# Substitutions in a Two-Helix Minibinder Facing an Enterococcal Fibronectin Type III-like Domain

The target is a fibronectin type III-like domain-containing protein from Enterococcus.

Target sequence: MSYTTFSMSPISIKEKGKNCLKVTTTVSNKGSRDGYEVVQLYIGAQYGRYIRPTKDLVAYKKVFVKSGDSVTVSFELTNKDFKYYDEEFNEIIDDGAYWIMVGNDSSQALTNKEEIEVRINE

Starting binder sequence: QSHAKFSPADEAILASIIYYFYLFLRISKGSKKGKNGKERKKREKVRAEILARLLRDLAVFIAQA

Here is the predicted structure of the unmutated complex.
Amino acid sequence: MSYTTFSMSPISIKEKGKNCLKVTTTVSNKGSRDGYEVVQLYIGAQYGRYIRPTKDLVAYKKVFVKSGDSVTVSFELTNKDFKYYDEEFNEIIDDGAYWIMVGNDSSQALTNKEEIEVRINE
Amino acid sequence: QSHAKFSPADEAILASIIYYFYLFLRISKGSKKGKNGKERKKREKVRAEILARLLRDLAVFIAQA
Repeated sequence: MSYTTFSMSPISIKEKGKNCLKVTTTVSNKGSRDGYEVVQLYIGAQYGRYIRPTKDLVAYKKVFVKSGDSVTVSFELTNKDFKYYDEEFNEIIDDGAYWIMVGNDSSQALTNKEEIEVRINE
Repeated sequence: QSHAKFSPADEAILASIIYYFYLFLRISKGSKKGKNGKERKKREKVRAEILARLLRDLAVFIAQA
């Protein structure tokens, strides 16, 4: 748990070439103490051929933010981040809509999200 | 029927941990003895990937604590 108060900007998602997305947020330390924030990136498929978690952690970054400062945090998502496994442990990816969600331990997780469309063979 | 309430952040990371832990148990049970070298190699690779995801999720969970 951090001993200060953090806030996050709404995420921004931009295409960085084919099959690569850049997800960006800004973390601000609104408290009076320096501290760390663990920024977590989840995906949630709205459709799945097989059982998978509704929130799949695909990346995280731990950032140090001085009191009164802000830090920009970015993640890159590629096709491999959307994979999961069928019942024979073959790697598969479902086309369709996904939620991209950013969370932290200050409980602003999963409301900071955007919807994207994934089309692997298109 | 009982239920427990978790913070949204706790629920997300725990769901991911439970999923990968269950996958790890399933693939480890089936990979005890391989009769096909190609099939065994595939399962070993997937098991290693699942374990890596599980360990990463656990590291994140600990970092939040």

The structures and binding effects described here were all computed, not measured, and would need experimental confirmation.

## 1. Val60→Lys

A single change was made to the binder, Val60→Lys on the second helix, and the predicted outcome for binding was a decline. In the parent, here the starting design, Val60 lay against the target's Gln40, Leu57 and Tyr60. Lys60 kept only the contact with Tyr60, and two hydrogen bonds elsewhere disappeared: binder Tyr20 to target Asp56, and binder Gln64 to target Gln40. A likely reason is that a charged chain is a poor substitute for an apolar one beside Leu57. The parent kept its valine.

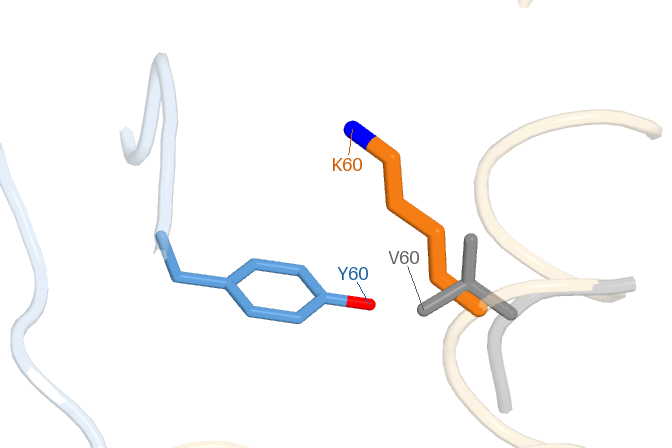
Val60→Lys, with the old side chain in gray, the new one in orange and the target's Tyr60 in blue; the old binder is laid onto the new pose. Each close-up shows one of several predicted models, with close polar atoms joined by dashes; a bond that most other predictions lack is treated as absent in the text.

## 2. Arg26→Val

Following Arg26→Val, on the first helix, predicted binding to the target was essentially unaltered. Arg26 had hydrogen-bonded to the backbone of the target's Glu87 while resting against Phe89. Valine cannot form that side-chain hydrogen bond, but it still touched Phe89. The preserved apolar contact may have offset the lost polar one. The substitution was not carried forward.

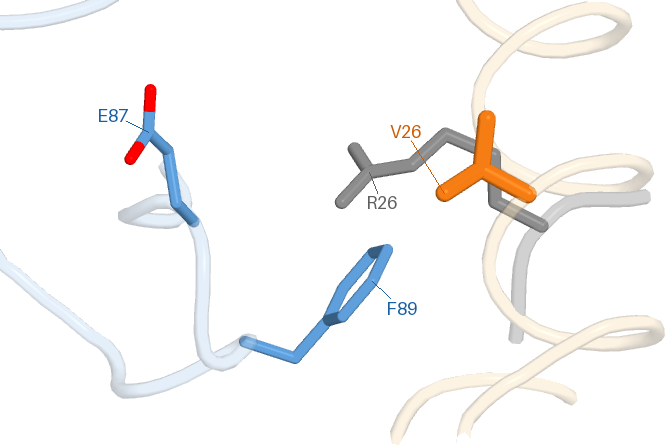
Arg26→Val beside Glu87 and Phe89 of the target.

## 3. Ala65→Ile

Binding by the Ala65→Ile variant was predicted to resemble that of the parent. Residue 65 is the last in the binder, in a loop beyond the second helix, where alanine made only marginal contact with the target's Met1. The larger isoleucine did no more. Added apolar bulk probably counts for little where it finds so little surface to cover. Ala65 was retained.

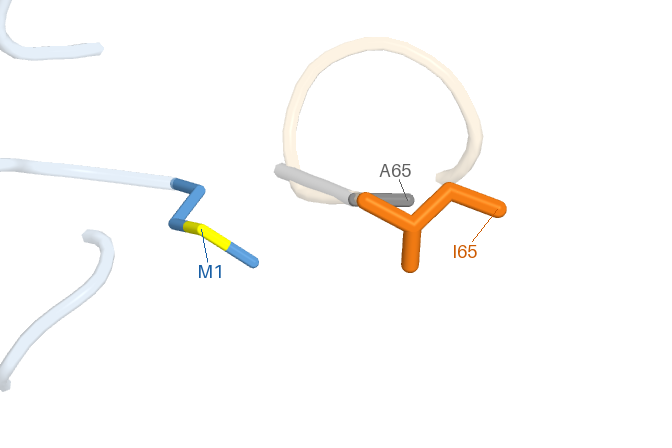
Ala65→Ile at the end of the binder, near Met1 of the target.

## 4. Lys42→Arg / Gln64→Asn

Scoring Lys42→Arg / Gln64→Asn, two substitutions on the second helix, suggested better binding to the target. Lys42 had hydrogen-bonded to target Asn90; Arg42 instead bonded to the backbone of Glu88 and Phe89. At position 64, the shorter asparagine kept the hydrogen bond to target Gln40 but gave up glutamine's contact with Asp105. Arginine's capacity for several hydrogen bonds may have helped, but the two changes were made together and their effects cannot be separated. Both entered the parent.

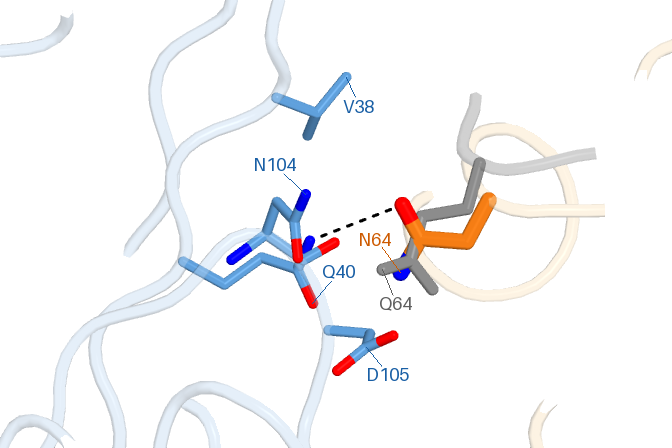
Gln64→Asn, shown with Val38, Gln40, Asn104 and Asp105 of the target.

## 5. Ser16→Asn

With Ser16→Asn on the first helix, the binder was predicted to bind the target better. Ser16 had sat near the target's Pro53, Lys55 and Asp56 with hardly any contact. Asn16 hydrogen-bonded to the backbone of Lys55 and Leu57, and the neighboring binder residue Ala12 gained a contact with Tyr42. The longer polar side chain probably reached backbone groups that serine had left unused. Asn16 joined the parent.

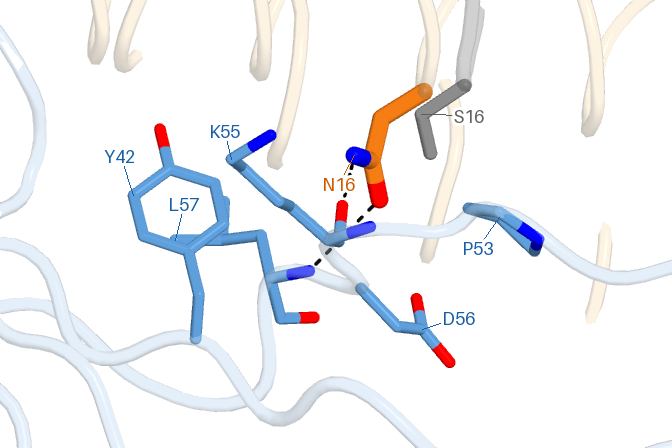
Ser16→Asn, with Tyr42, Pro53, Lys55, Asp56 and Leu57 of the target.

## 6. Ile13→Thr / Tyr19→Trp

Two changes were made on the first helix, Ile13→Thr / Tyr19→Trp, and the predicted outcome for binding was no clear change. Thr13 lost isoleucine's contact with target Leu57. Trp19 stayed against Ile51 and Pro53 but lost tyrosine's contact with Arg52 and its hydrogen bond to the backbone of Ile51. Elsewhere, binder Arg53 gained a hydrogen bond to the backbone of Lys83, while Asn16 lost one of its two and Asn64 lost its bond to Gln40. These gains and losses may have roughly balanced. The parent stood.

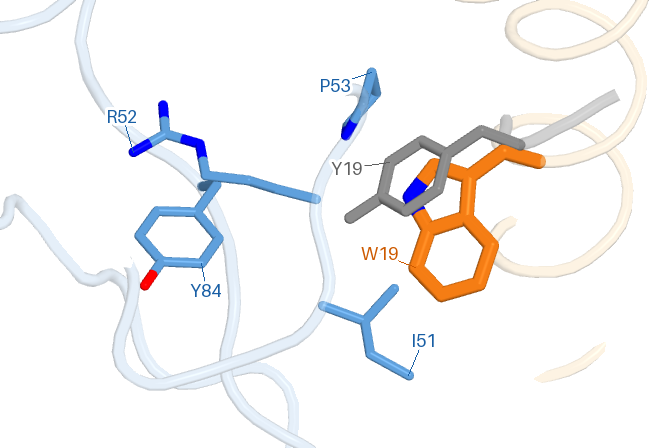
Tyr19→Trp among Ile51, Arg52, Pro53 and Tyr84 of the target.

## 7. Arg26→His

Following Arg26→His, predicted binding was much the same as the parent's. Like valine at this position, histidine stayed against target Phe89 without arginine's hydrogen bond to the backbone of Glu87. A backbone-to-backbone hydrogen bond also appeared between binder Asn64 and target Met1. The two results at position 26 suggest that the bond to Glu87 contributes little overall. Arg26 remained in the parent.

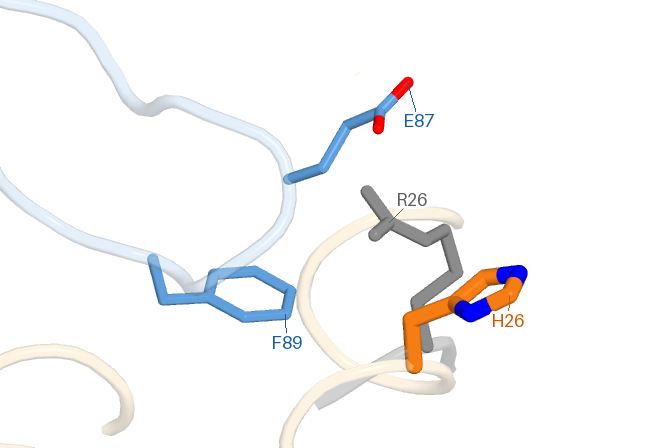
Arg26→His, with Glu87 and Phe89 of the target.

## 8. Val46→Ile / Arg56→Leu

Binding by the Val46→Ile / Arg56→Leu variant, altered twice on the second helix, was predicted to resemble the parent's. Ile46 touched Tyr85 and Phe89 just as valine had. Leu56 gave up arginine's hydrogen bonds to the backbone of target Leu57 and Val58, but kept its contacts with Val58 and Tyr60 and added one with Leu57. Apolar contact may have compensated for the lost polar bonds, although other contacts shifted too, including a new salt bridge from binder Lys45 to target Glu91. Neither substitution was kept.

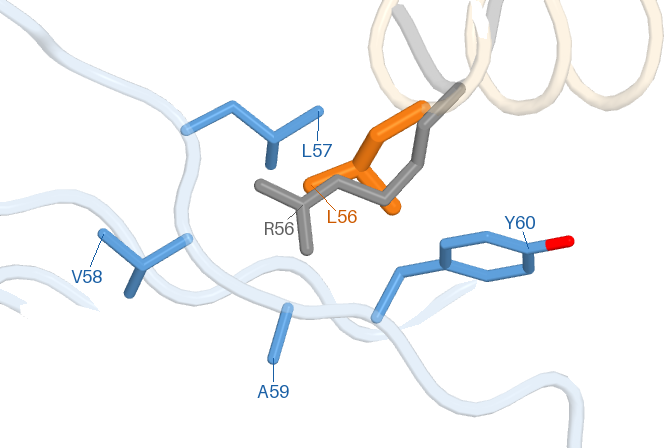
Arg56→Leu beside Leu57, Val58, Ala59 and Tyr60 of the target.

## 9. Tyr19→Phe / Asp57→Asn

Scoring Tyr19→Phe / Asp57→Asn, one substitution on each helix, suggested better binding to the target. Phe19 lost tyrosine's hydrogen bond to the backbone of Ile51 but still lay against Ile51, Arg52 and Pro53. Asn57 made firmer contact with the target's Leu57 than aspartate had. Binder Tyr20 gained a contact with Pro53, while Asn64 lost its hydrogen bond to Gln40. Removing a negative charge next to an apolar residue may have helped, but the paired test cannot show which change mattered. Both passed into the parent.

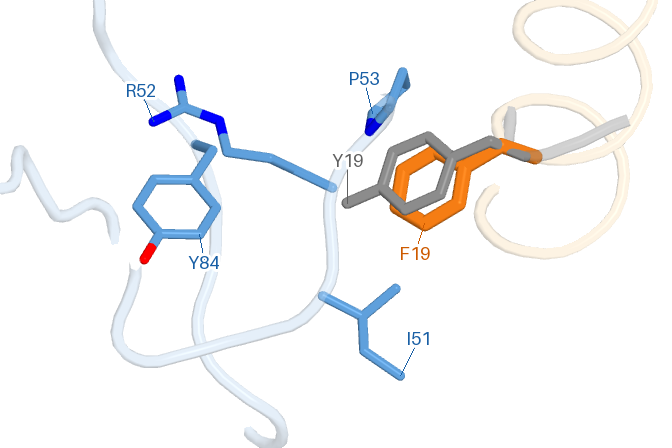
Tyr19→Phe, with Ile51, Arg52, Pro53 and Tyr84 of the target.

## 10. Arg42→Gly / Ala59→Gly

Given Arg42→Gly / Ala59→Gly on the second helix, the binder was predicted to bind the target no differently. Gly42 had no side chain with which to replace arginine's hydrogen bonds to the backbone of Glu88 and Phe89, and Gly59 nearly lost alanine's contact with Tyr60. The only recorded gain was a contact between binder Val46 and target Glu91. That seems modest compensation, so the contacts do not really explain the result. The parent kept Arg42 and Ala59.

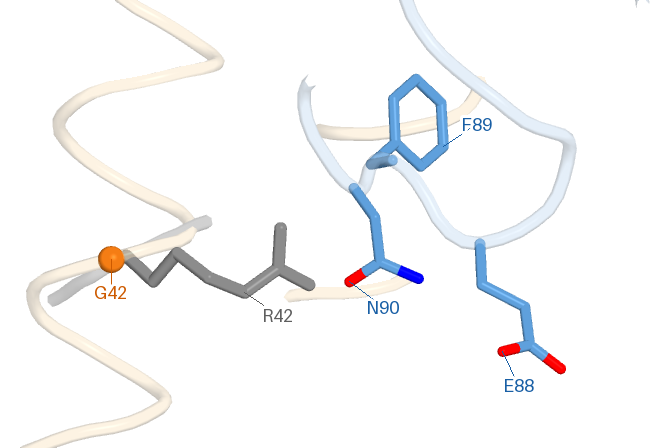
Arg42→Gly near Glu88, Phe89 and Asn90 of the target.

## 11. Leu23→Gln / Ile27→Val

A double change was made on the first helix, Leu23→Gln / Ile27→Val, and the predicted outcome for binding was no appreciable change. Leu23 and Ile27 had both rested against target Phe89. Gln23 largely lost that contact, whereas Val27 preserved it. The remaining apolar contact with the ring may have been sufficient. The parent was unchanged.

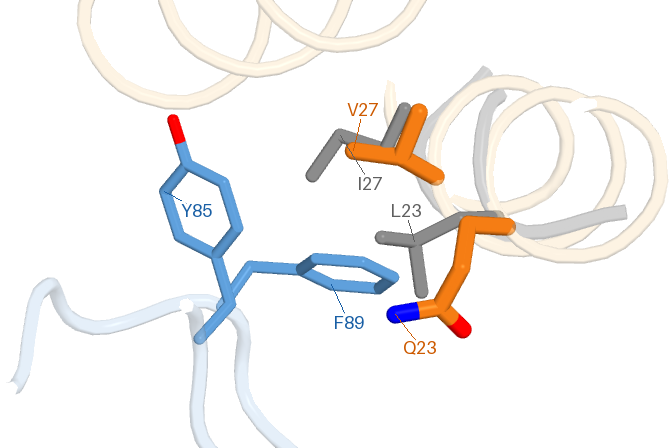
Leu23→Gln and Ile27→Val, with Tyr85 and Phe89 of the target.

## 12. Ala15→Leu / Ile27→Val

Following Ala15→Leu / Ile27→Val, also on the first helix, predicted binding was about the same as before. Neither alanine nor leucine at position 15 made a lasting contact with the target. Val27 again held its place against Phe89, as the slightly larger isoleucine had. With the interface almost untouched, a similar result is unsurprising. Neither change was adopted.

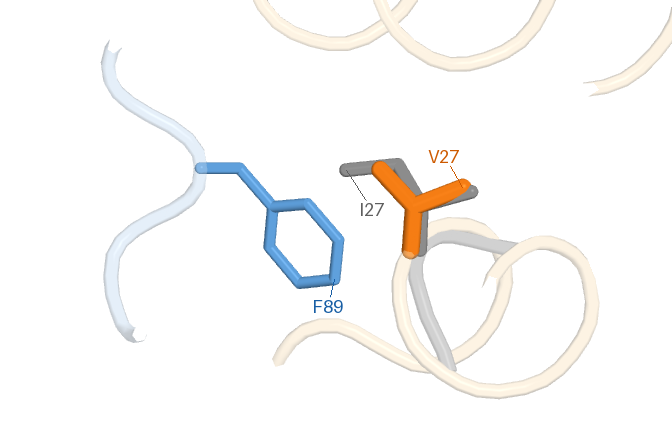
Ile27→Val against Phe89 of the target.

## 13. Ala12→Thr

Binding by the Ala12→Thr variant, altered on the first helix, was predicted to match the parent's closely. Thr12 kept alanine's contacts with target Tyr42 and Lys55 and added a hydrogen bond to Ser106. Binder Pro8 and Ala9 also gained contacts, with Ser107 and Asp105 respectively, but Ile13 lost its contact with Leu57. That apolar loss may have offset the new polar bond. Ala12 stayed.

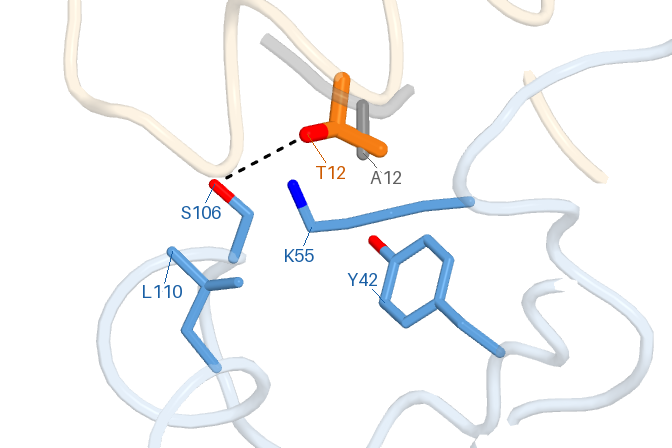
Ala12→Thr, with Tyr42, Lys55, Ser106 and Leu110 of the target.

## 14. Ser7→Leu / Ile27→Trp

Scoring Ser7→Leu / Ile27→Trp suggested little change in binding to the target. Ser7, in the loop before the first helix, had only brushed target Ser107, and Leu7 made no steady contact. Trp27 remained against Phe89. Several polar contacts vanished elsewhere, including the salt bridge between binder Glu49 and target Lys83, so the listed contacts alone do not account for the unchanged prediction. The parent was retained.

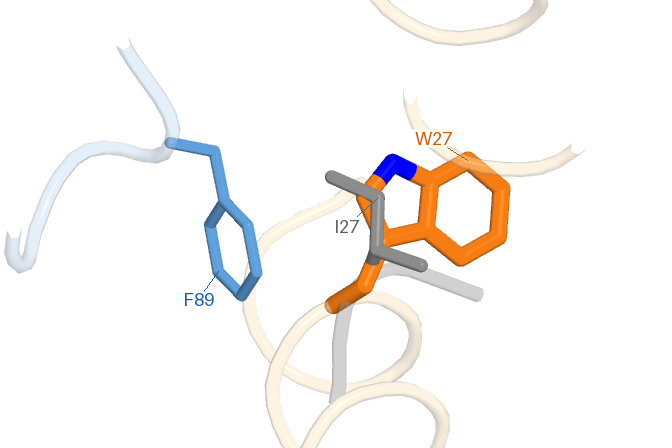
Ile27→Trp against Phe89 of the target.

## 15. Asn16→Arg

With Asn16→Arg, the binder was predicted to bind the target worse. Arg16 touched Tyr42 as well as Pro53 and kept the hydrogen bond to the backbone of Lys55, but lost the one to Leu57. Nearby, Ala12 lost its contact with Lys55, and Ile13 lost its contacts with Tyr42 and Leu57. The longer, charged side chain probably disturbed its neighbors more than its own new contact repaid. Asn16 was kept.

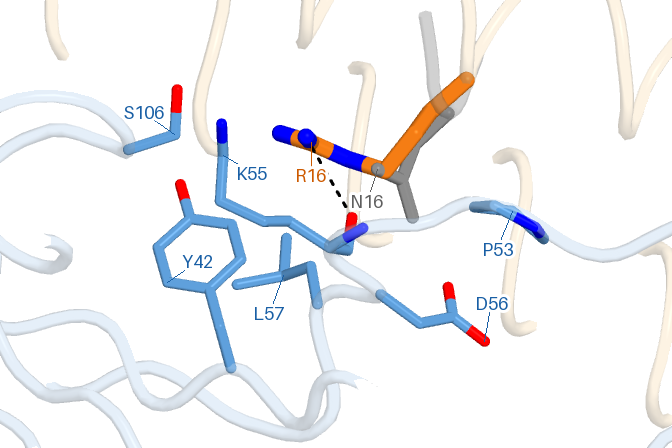
Asn16→Arg, with Tyr42, Pro53, Lys55, Asp56, Leu57 and Ser106 of the target.

## 16. Asn16→Trp

A further change was made at the same position, Asn16→Trp, and the predicted outcome for binding was a large decline. Trp16 touched more of the target than asparagine had, spanning Arg52 to Asp56, and hydrogen-bonded to the backbone of Thr54 and Lys55. However, the bond to Leu57 was gone, Phe19 lost its contact with Ile51, and Tyr20 lost its contact with Pro53. The bulk of tryptophan likely came at the expense of the surrounding fit. Asn16 again remained.

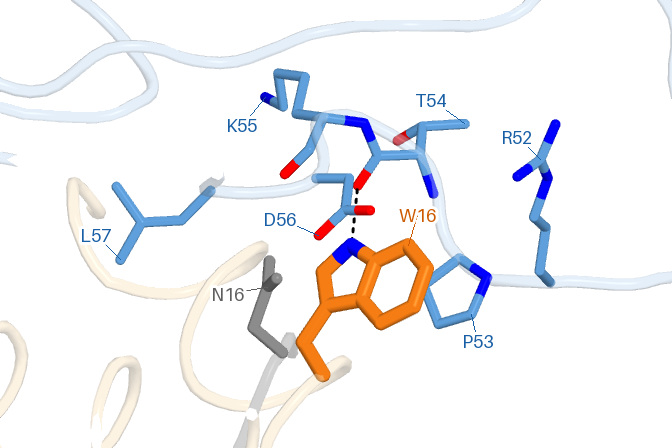
Asn16→Trp, with Arg52, Pro53, Thr54, Lys55, Asp56 and Leu57 of the target.

## 17. Phe6→Tyr

Following Phe6→Tyr, in the loop before the first helix, predicted binding was effectively unaltered. Neither side chain made a steady contact with the target. The backbone of binder Ala9 gained a hydrogen bond to Tyr42, with no evident benefit. A hydroxyl group added away from the interface would be expected to matter little. Phe6 stayed in the parent.

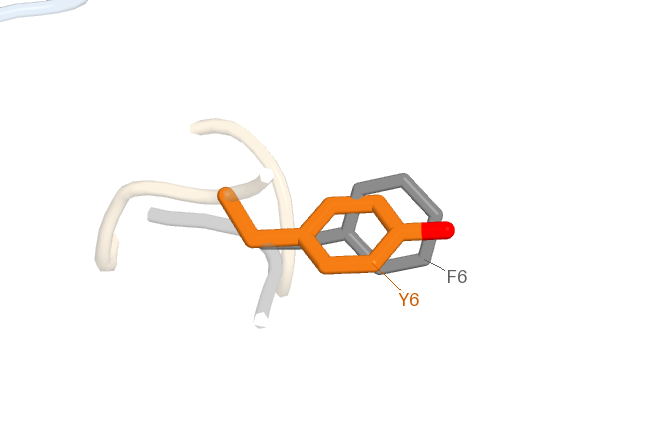
Phe6→Tyr, with no target residue close enough to be drawn.

## The resulting design

The best design overall was the parent from the ninth variant, carrying Ser16→Asn, Tyr19→Phe, Lys42→Arg, Asp57→Asn and Gln64→Asn. It was predicted to bind far better than the starting design, through an interface modelled with confidence.

Final binder sequence: QSHAKFSPADEAILANIIFYFYLFLRISKGSKKGKNGKERKRREKVRAEILARLLRNLAVFIANA

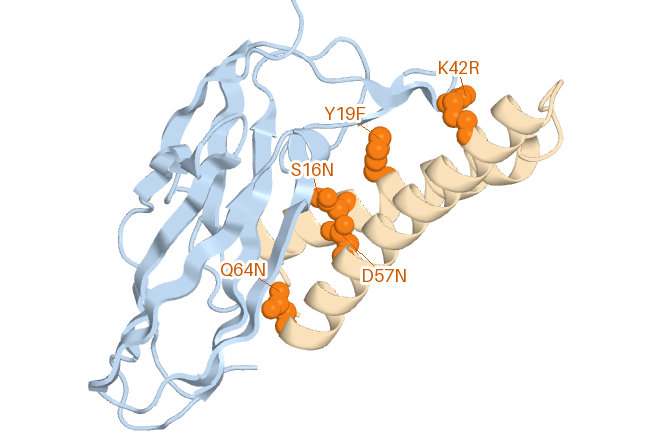
The whole complex, with the target in pale blue, the binder in pale orange and the side chains that differ from the start as orange spheres.

## What this target wants from a binder

The predictions favor a first helix that places a compact, uncharged polar side chain at position 16, within reach of the target backbone at Lys55 and Leu57. This is the clearest lesson: asparagine surpassed serine, arginine and tryptophan there, even though tryptophan made more contacts. Position 19 suits an aromatic residue against Ile51 and Pro53. Phenylalanine appeared in an improved design, though alongside Asp57→Asn, so its own share is unknown.

On the second helix, position 60 favors an apolar side chain against Leu57 and Tyr60, and lysine is best avoided. Around Phe89 and Tyr85, apolar residues at positions 27 and 46 keep contact, but their exact size seems to matter little. Arg26 appears replaceable, and the value of Arg42 remains uncertain: it arrived in an improved pair, yet a later pair without it fared about as well. Tyr20, Glu49, Ile50 and Arg53 also meet the target, but were never varied.

More broadly, the predictions favor small changes that use unmet backbone groups without disturbing neighboring contacts. They offer little reward for altering residues that scarcely meet the target, and they caution against judging a substitution by its number of contacts alone.